The target was the sulfurtransferase complex subunit TusB from an unclassified member of the Nitrospirota.

Target sequence: MRKVLYILSKGPAPLSDVLLPKEASPGKDISFLLIQDAVSLEQVPGAQTYALVDDVRARNVRTRFPTVSYRDMLRMIFDADAVIAL

Starting minibinder sequence: SPDDRDYKLIAYIVNPEEGRVFDLLPFEDGTAELWLYVVTDEEEIAEIAEDAENPDEDKEYEPPSGEGVKVAELEPDEVSEKEDEIEFITINQ

Folding the sequences together gives this model.
């Protein structure tokens, strides 16, 4: 099982469906981490989505996603087989 | 200071619109650190973003200029043994 972490930093408009994984990806365990302006995204293709708590608080936004610390971010990176920053 | 220790892997997570750069430093003693830099020089931001998209194994590490803040660290027993096997892909813009 290959673990893939997407780190999204930009707001909703610029992300193309071409760059994002399709929801059904056999053999891959896909997670999303929202940072910076991306913490305000409401729609993300995937069941495992987290928002960086520091950026949620800094922007005073509400998120439907579980929040994580910088320490959790670092742990998520090291648990991954691939990290894709968009 | 990340300059004072031996390390093997650097990864940049770059938002060039905000000049925010995360620098990932796994060290030979097994610790791992995450640093956040705010880079204001537009030429430096562009160079870091290009290096993140097109990593060069022969290029010697230099930390971003400006003030860096260590925002996280993991102890050796918290870091997976596959740190050198992690593929980093950056698609900027």
């Amino acid at each position: 099982m290959r673990k893939v972490l997407y780190i999204l930093s930009k707001g909703p408009a610029p992300l193309s469906d071409v760059l994002l994984p399709k929801e059904a990806s056999p053999g891959k365990d896909i997670s999303f981490l929202l940072i910076q302006d991306a913490v305000s995204l409401e729609q993300v293709p995937g069941a495992q989505t987290y928002a960086l708590v520091d950026d949620v608080r800094a922007r005073n936004v509400r998120t439907r996603f579980p929040t994580v610390s910088y320490r959790d971010m670092l742990r998520m990176i090291f648990d991954a087989d691939a990290v894709i920053a968009l | 200071s990340p300059d004072d220790r031996d390390y093997k892997l650097i990864a940049y997570i770059v938002n060039p619109e905000e000049g925010r750069v995360f620098d990932l430093l796994p060290f030979e003693d097994g610790t791992a650190e995450l640093w956040l830099y705010v880079v204001t020089d537009e030429e430096e931001i562009a160079e870091i973003a290009e290096d993140a998209e097109n990593p060069d194994e022969d290029k010697e590490y230099e930390p971003p200029s400006g003030e860096g803040v260590k925002v996280a660290e993991l102890e050796p027993d918290e870091v997976s043994e596959k740190e050198d096997e992690i593929e980093f892909i950056t698609i900027n813009q």

All structures and binding outcomes described here were predicted by computation rather than measured.

The first design introduced Glu87Met+Phe88Tyr into the starting binder, which served as the current lead. Glu87 had formed a salt bridge with target Arg2 and backbone hydrogen bonds with target Asp81 and Val83, while Phe88 had rested on target Ile77 and Val83. Predicted binding was much weaker. Both new residues only grazed the target, suggesting that the pairing between the binder's fifth strand and the target's last strand had loosened. Either change could have been responsible.

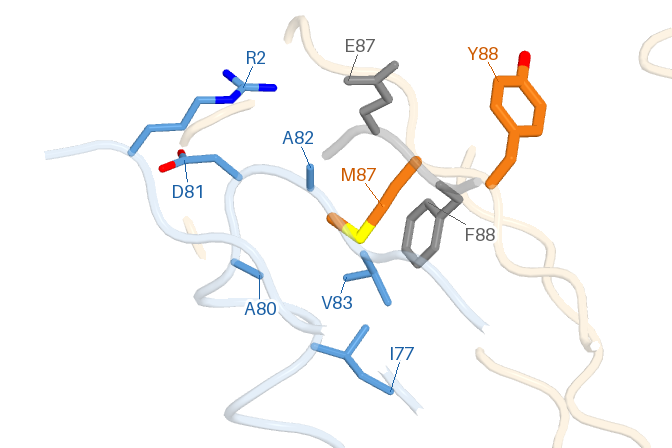
Glu87Met+Phe88Tyr, with old side chains in gray, new ones in orange, and target Arg2, Ile77 and Ala80 to Val83 in blue. In every panel, a dashed line is a polar contact in that particular model; the text follows the consensus of the predictions, so the two can differ.

Glu83Ala shortened a binder loop residue that had lain against target Phe78. This design underperformed badly in silico and could not be placed on the target with confidence. Glutamate's methylene groups can cover part of an aromatic ring, and alanine may have been too short to do so.

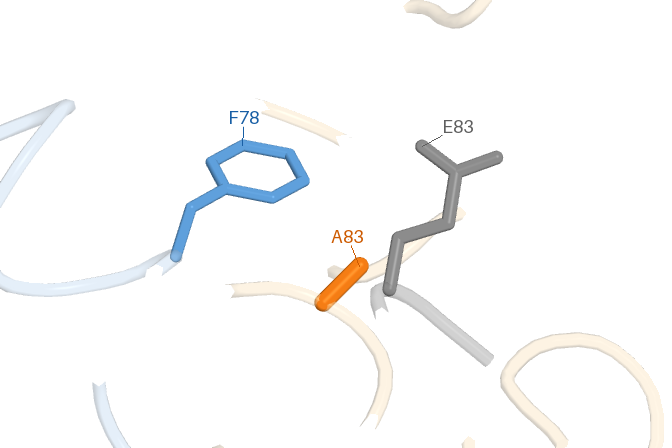
Glu83Ala laid onto the earlier design's pose, beside target Phe78.

Leu74Trp+Gln93Asp altered a fourth-strand leucine that had contacted target Arg71, Leu74 and Arg75, and a terminal residue that had brushed target Lys10. The predicted effect was negative. Both positions kept their partners, but binder Ala72 lost contact with target Arg71. The bulky indole may have crowded the target helix, although the contacts gave no clear explanation.

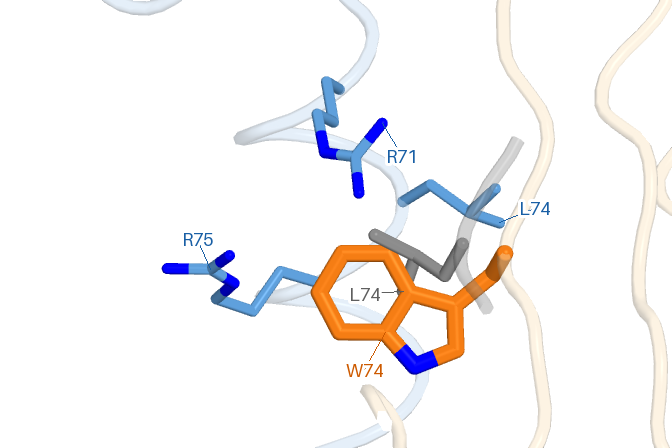
Binder Leu74Trp with target Arg71, Leu74 and Arg75.

In Ile10Leu+Pro26Lys, the replaced first-strand isoleucine had made no steady target contact, whereas the second-strand proline had touched target Phe78. The design was expected to be a stronger binder and became the current lead. Leu10 took over contact with Phe78, and Lys26 had no steady partner. Hydrogen bonds also appeared from binder Asn15 to target Ser9 and from binder Gln93 to target Lys10. Leucine's different branching may have helped it reach the ring, but neither change was tested alone.

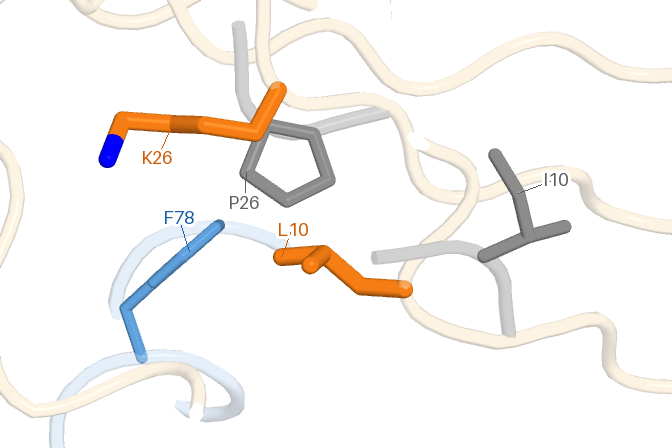
Ile10Leu+Pro26Lys with target Phe78.

Ala32Gly removed a methyl group from the binder's third strand, where it had sat against target Phe78. Predicted binding fell far below that of the current lead, and no reliable pose emerged. Glycine offers less packing surface and more backbone freedom, which may have made this part of the interface less secure.

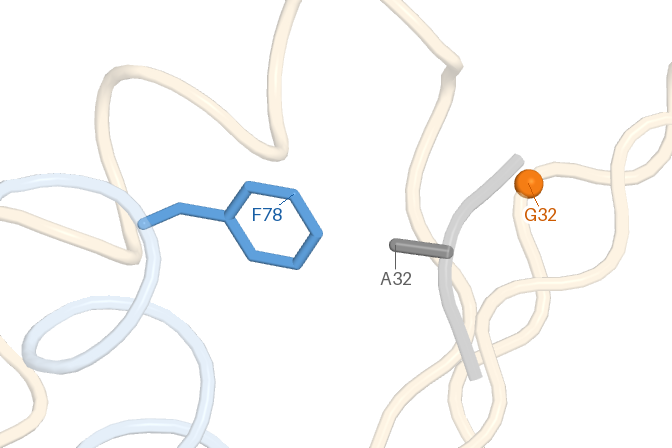
Ala32Gly laid onto the earlier design's pose, beside target Phe78.

Phe88Asn+Thr90Tyr changed the fifth strand, where Phe88 had contacted target Ile77 and Val83 and Thr90 had just reached target Ala85. The pair underperformed in silico. Asn88 made only marginal contacts. Tyr90 gained a backbone hydrogen bond with Ala85, but binder Ile89 lost its own, along with its packing against target Ile84. A small polar residue probably suited the hydrophobic patch poorly, though the tyrosine may also have disturbed the strand.

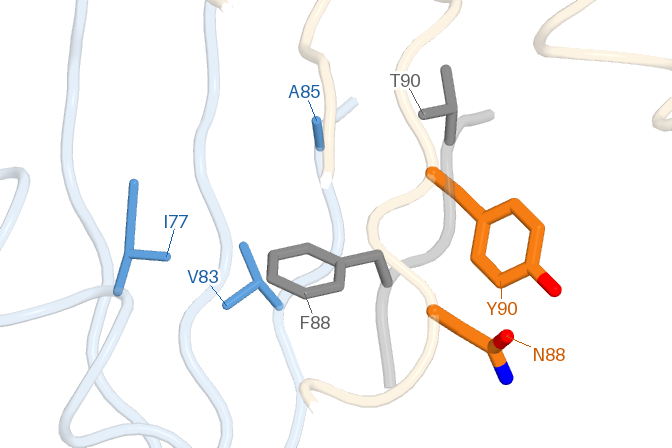
Phe88Asn+Thr90Tyr with target Ile77, Val83 and Ala85.

Ala32Gly+Ser80Pro involved two neighbors of target Phe78: Ala32 had packed against it, and the loop residue Ser80 had skimmed it. The predicted effect was strongly negative. No dependable complex was obtained, as with Ala32Gly alone, so the glycine could have accounted for the result.

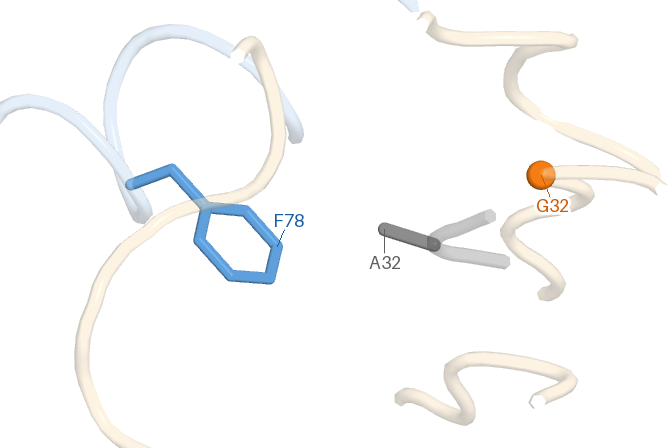
Ala32Gly superimposed on the earlier design's pose, with target Phe78.

Val71Gln+Glu87Tyr replaced a fourth-strand valine lying on target Tyr70 and the glutamate paired with target Arg2, Asp81 and Val83. This design was expected to be a much weaker binder. Gln71 still reached Tyr70, but Tyr87 held no steady contact, and binder Asn15 and Phe22 lost target Ser9 and Met73, respectively. Together with the first design, this suggested that Glu87 anchored the strand pairing, although it was never changed alone.

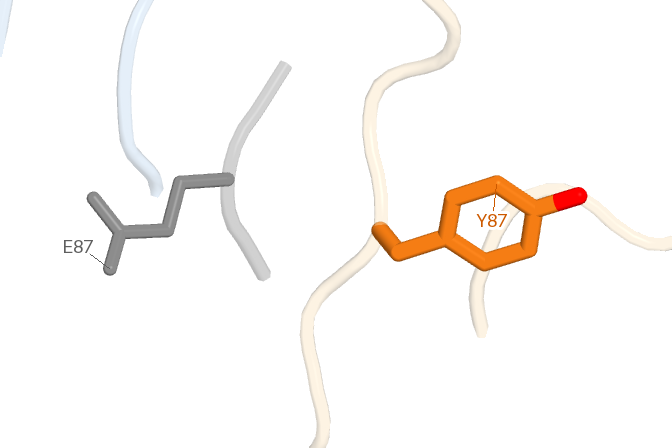
Glu87Tyr with the old binder laid onto the new pose and no target residue close enough to be drawn.

Leu74Asn+Glu78Pro changed the binder leucine that had met target Arg71, Leu74 and Arg75, and a loop glutamate that had formed a salt bridge with Arg71. Predicted binding was weaker. Asn74 scarcely reached the target, Pro78 had no steady partner, and binder Leu34 and Ala72 also lost contacts on the same helix. The loss of nonpolar packing and charge pairing probably outweighed the contacts gained elsewhere.

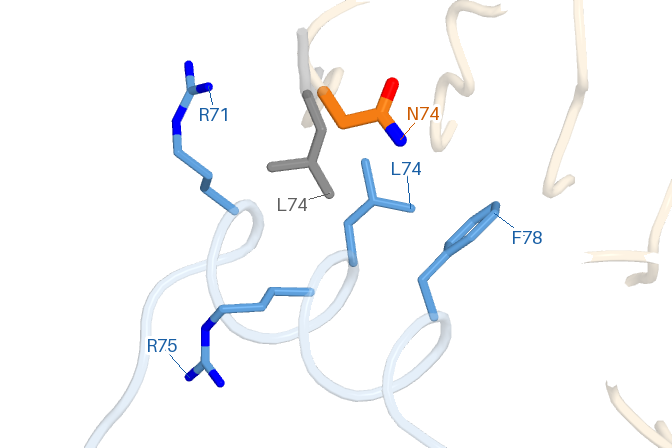
Binder Leu74Asn with target Arg71, Leu74, Arg75 and Phe78.

Ala32Gly+Ile86Gln altered a strand residue and a loop residue that had both pressed against target Phe78. The design underperformed by a wide margin in silico, and its placement was uncertain. Both changes plausibly thinned the hydrophobic surroundings of the ring, but the glutamine's share could not be separated from the glycine's.

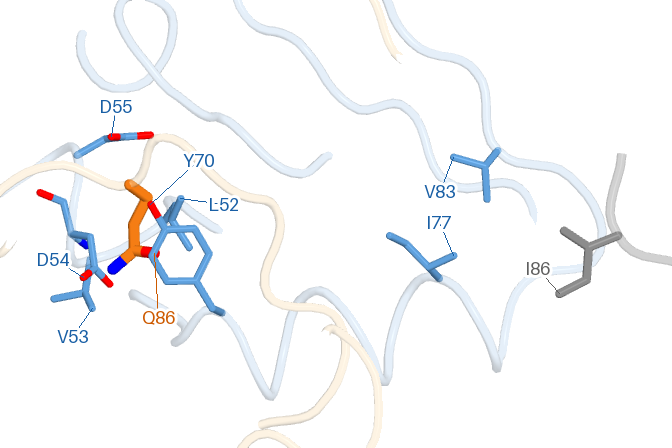
Ile86Gln laid onto the earlier design's pose, with target Leu52 to Asp55, Tyr70, Ile77 and Val83.

In Glu73Phe+Ile86Asn, the fourth-strand glutamate had made a backbone hydrogen bond to target Arg71, and the isoleucine had contacted target Phe78. The predicted effect was negative. Phe73 preserved the hydrogen bond, whereas Asn86 made only glancing contacts and binder Glu83 also came away from Phe78. Reduced nonpolar cover of the ring seemed the likelier cause.

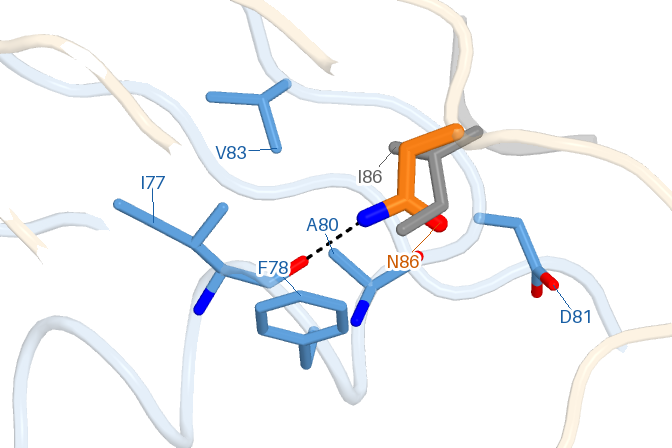
Ile86Asn with target Ile77, Phe78, Ala80, Asp81 and Val83.

Glu83Ile+Ile89Glu exchanged the loop glutamate on target Phe78 and a fifth-strand isoleucine that had packed against target Ile84 while its backbone paired with target Val83 and Ala85. The result was expected to be a weaker binder. Ile83 still met Phe78, and Glu89 kept the backbone hydrogen bonds, but the Ile84 contact disappeared, as did the bond from binder Gln93 to target Lys10. A carboxylate was probably a poor neighbor for the hydrophobic Ile84.

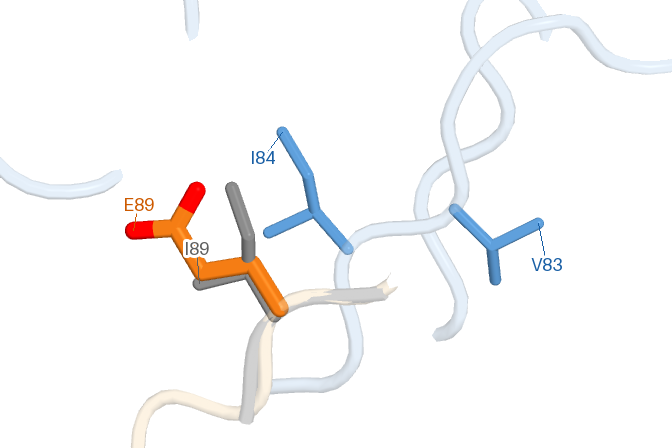
Ile89Glu with target Val83 and Ile84.

Arg20Thr replaced a second-strand arginine that had only brushed target Gln36. It outperformed the current lead in silico and was carried forward. Thr20 formed a hydrogen bond with Gln36, binder Asn15 gained one to the backbone of target Ser9, and binder Ile91 reached target Ile84, although binder Asn15 and Phe22 lost some packing. Threonine is well suited to strands, and its short side chain probably held a polar group near Gln36 more steadily than the flexible arginine had.

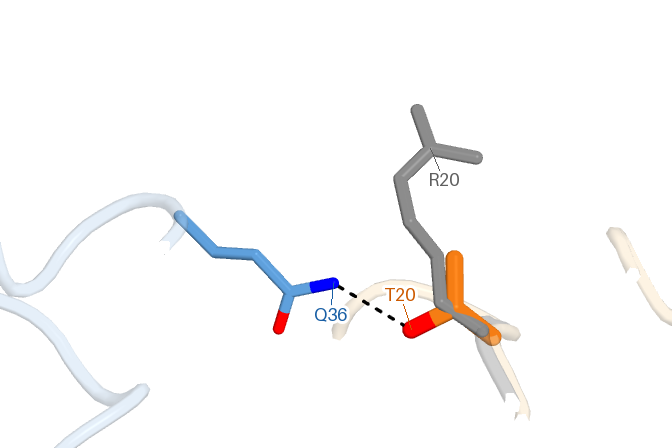
Arg20Thr with target Gln36.

Ala32Gly+Asp77Ser changed the alanine against target Phe78 and a loop aspartate with no steady target contact. Predicted binding was essentially unchanged, and the current lead was retained. Gly32 lightly touched target Leu74 and Phe78, while binder Leu24 gained contact with target Ile77. The methyl group thus appeared dispensable in this sequence, for reasons the contacts did not make clear.

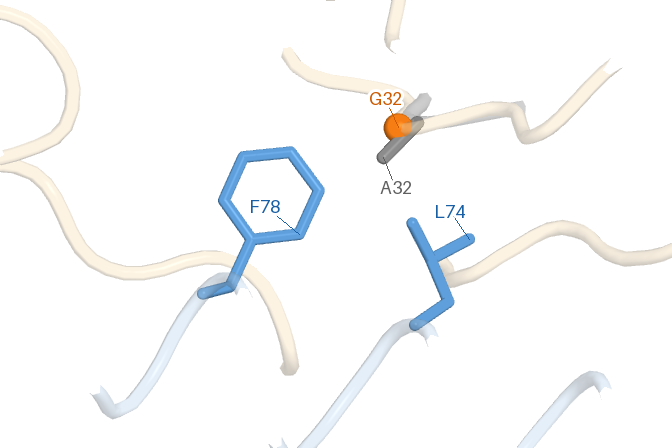
Ala32Gly with target Leu74 and Phe78.

Ala32Gly was then made alone in the current lead, again removing the methyl group that had faced target Phe78. The predicted effect was strongly negative, and no trustworthy pose was found. Thr20 was therefore not enough to make glycine tolerable. Ser77 may have compensated indirectly in the preceding design, or predictions for these glycine variants may have been unstable.

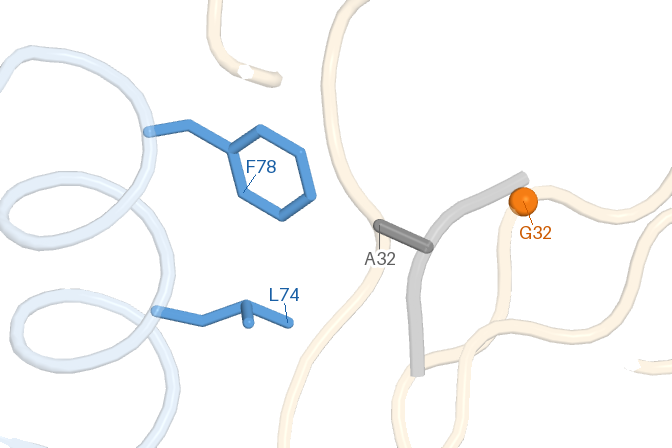
Ala32Gly laid onto the earlier design's pose, with target Leu74 and Phe78.

Leu74Asp+Lys82Leu replaced the leucine lying on target Arg71, Leu74 and Arg75, and a loop lysine that had bonded to the backbone of target Asp79 and formed a salt bridge with target Asp81. Predicted binding was far weaker. Asp74 formed salt bridges with both arginines, but binder Glu78 lost its own. Leu82 had no steady contact, and binder Leu34 parted from target Leu74. The new charge pairs apparently just displaced existing ones, while hydrophobic packing and the lysine's interactions were given up.

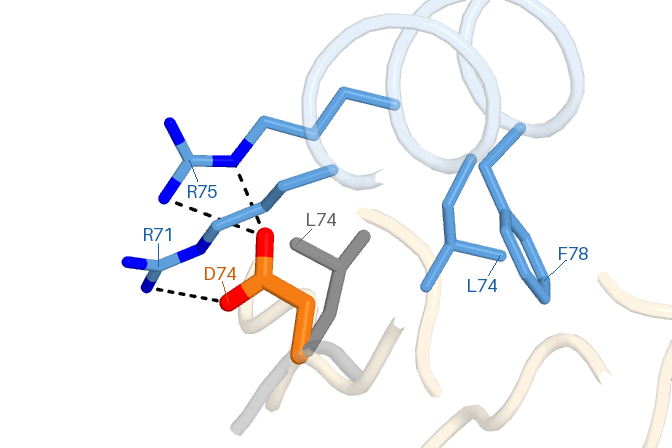
Binder Leu74Asp with target Arg71, Leu74, Arg75 and Phe78.

Ser80Pro altered the loop serine that had skimmed target Phe78. The design performed about as well as the current lead in silico and was not adopted. Pro80 settled against Phe78, and binder Lys82 gained a hydrogen bond to the backbone of target Ala80. The loop seemed to accommodate proline, and extra contact may have added little around an already well-covered ring.

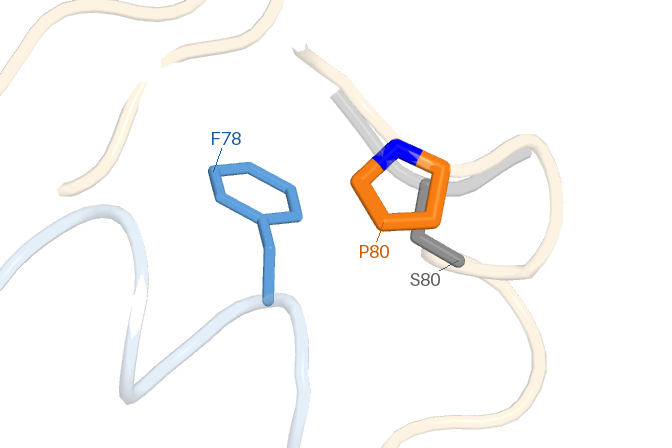
Ser80Pro with target Phe78.

The best design overall carried Ile10Leu+Arg20Thr+Pro26Lys. It was expected to be a much stronger binder than the starting design, and its interface was predicted with confidence.

Final sequence: SPDDRDYKLLAYIVNPEEGTVFDLLKFEDGTAELWLYVVTDEEEIAEIAEDAENPDEDKEYEPPSGEGVKVAELEPDEVSEKEDEIEFITINQ

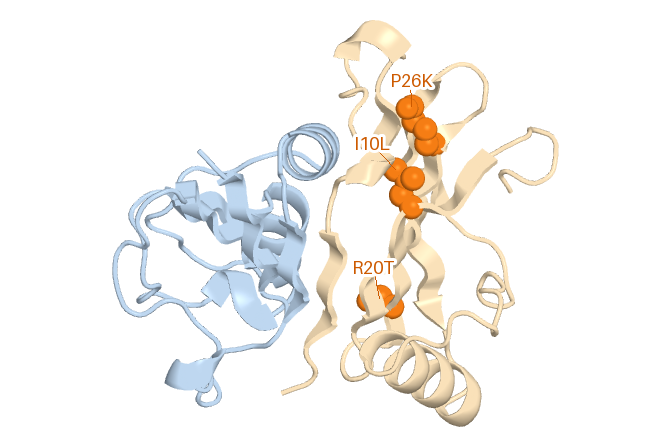
The final complex, with the target in pale blue, the binder in pale orange and the side chains that differ from the start as orange spheres.

Overall, the predictions favored a binder that enclosed target Phe78 with nonpolar side chains, here Leu10, Leu24, Ala32, Val79 and Ile86, plus a residue at position 83 large enough to reach the ring. Along the same target helix, they favored binder Leu34 and Leu74 for packing and Glu78 for pairing with target Arg71 and Arg75. Beside the target's last strand, they favored intact backbone pairing, supported by hydrophobic binder residues at 88, 89 and 91, Glu87 opposite target Arg2, and Lys82 opposite target Asp81. Near target Ser9 and Gln36, the best design used short hydrogen-bonding side chains, Asn15 and Thr20.

The predictions disfavored alanine at binder position 83 and, in all but one setting, glycine at 32. On the less direct evidence of paired changes, they also argued against replacing Glu87, placing polar residues at 74, 86, 88 or 89, and enlarging position 74 to tryptophan.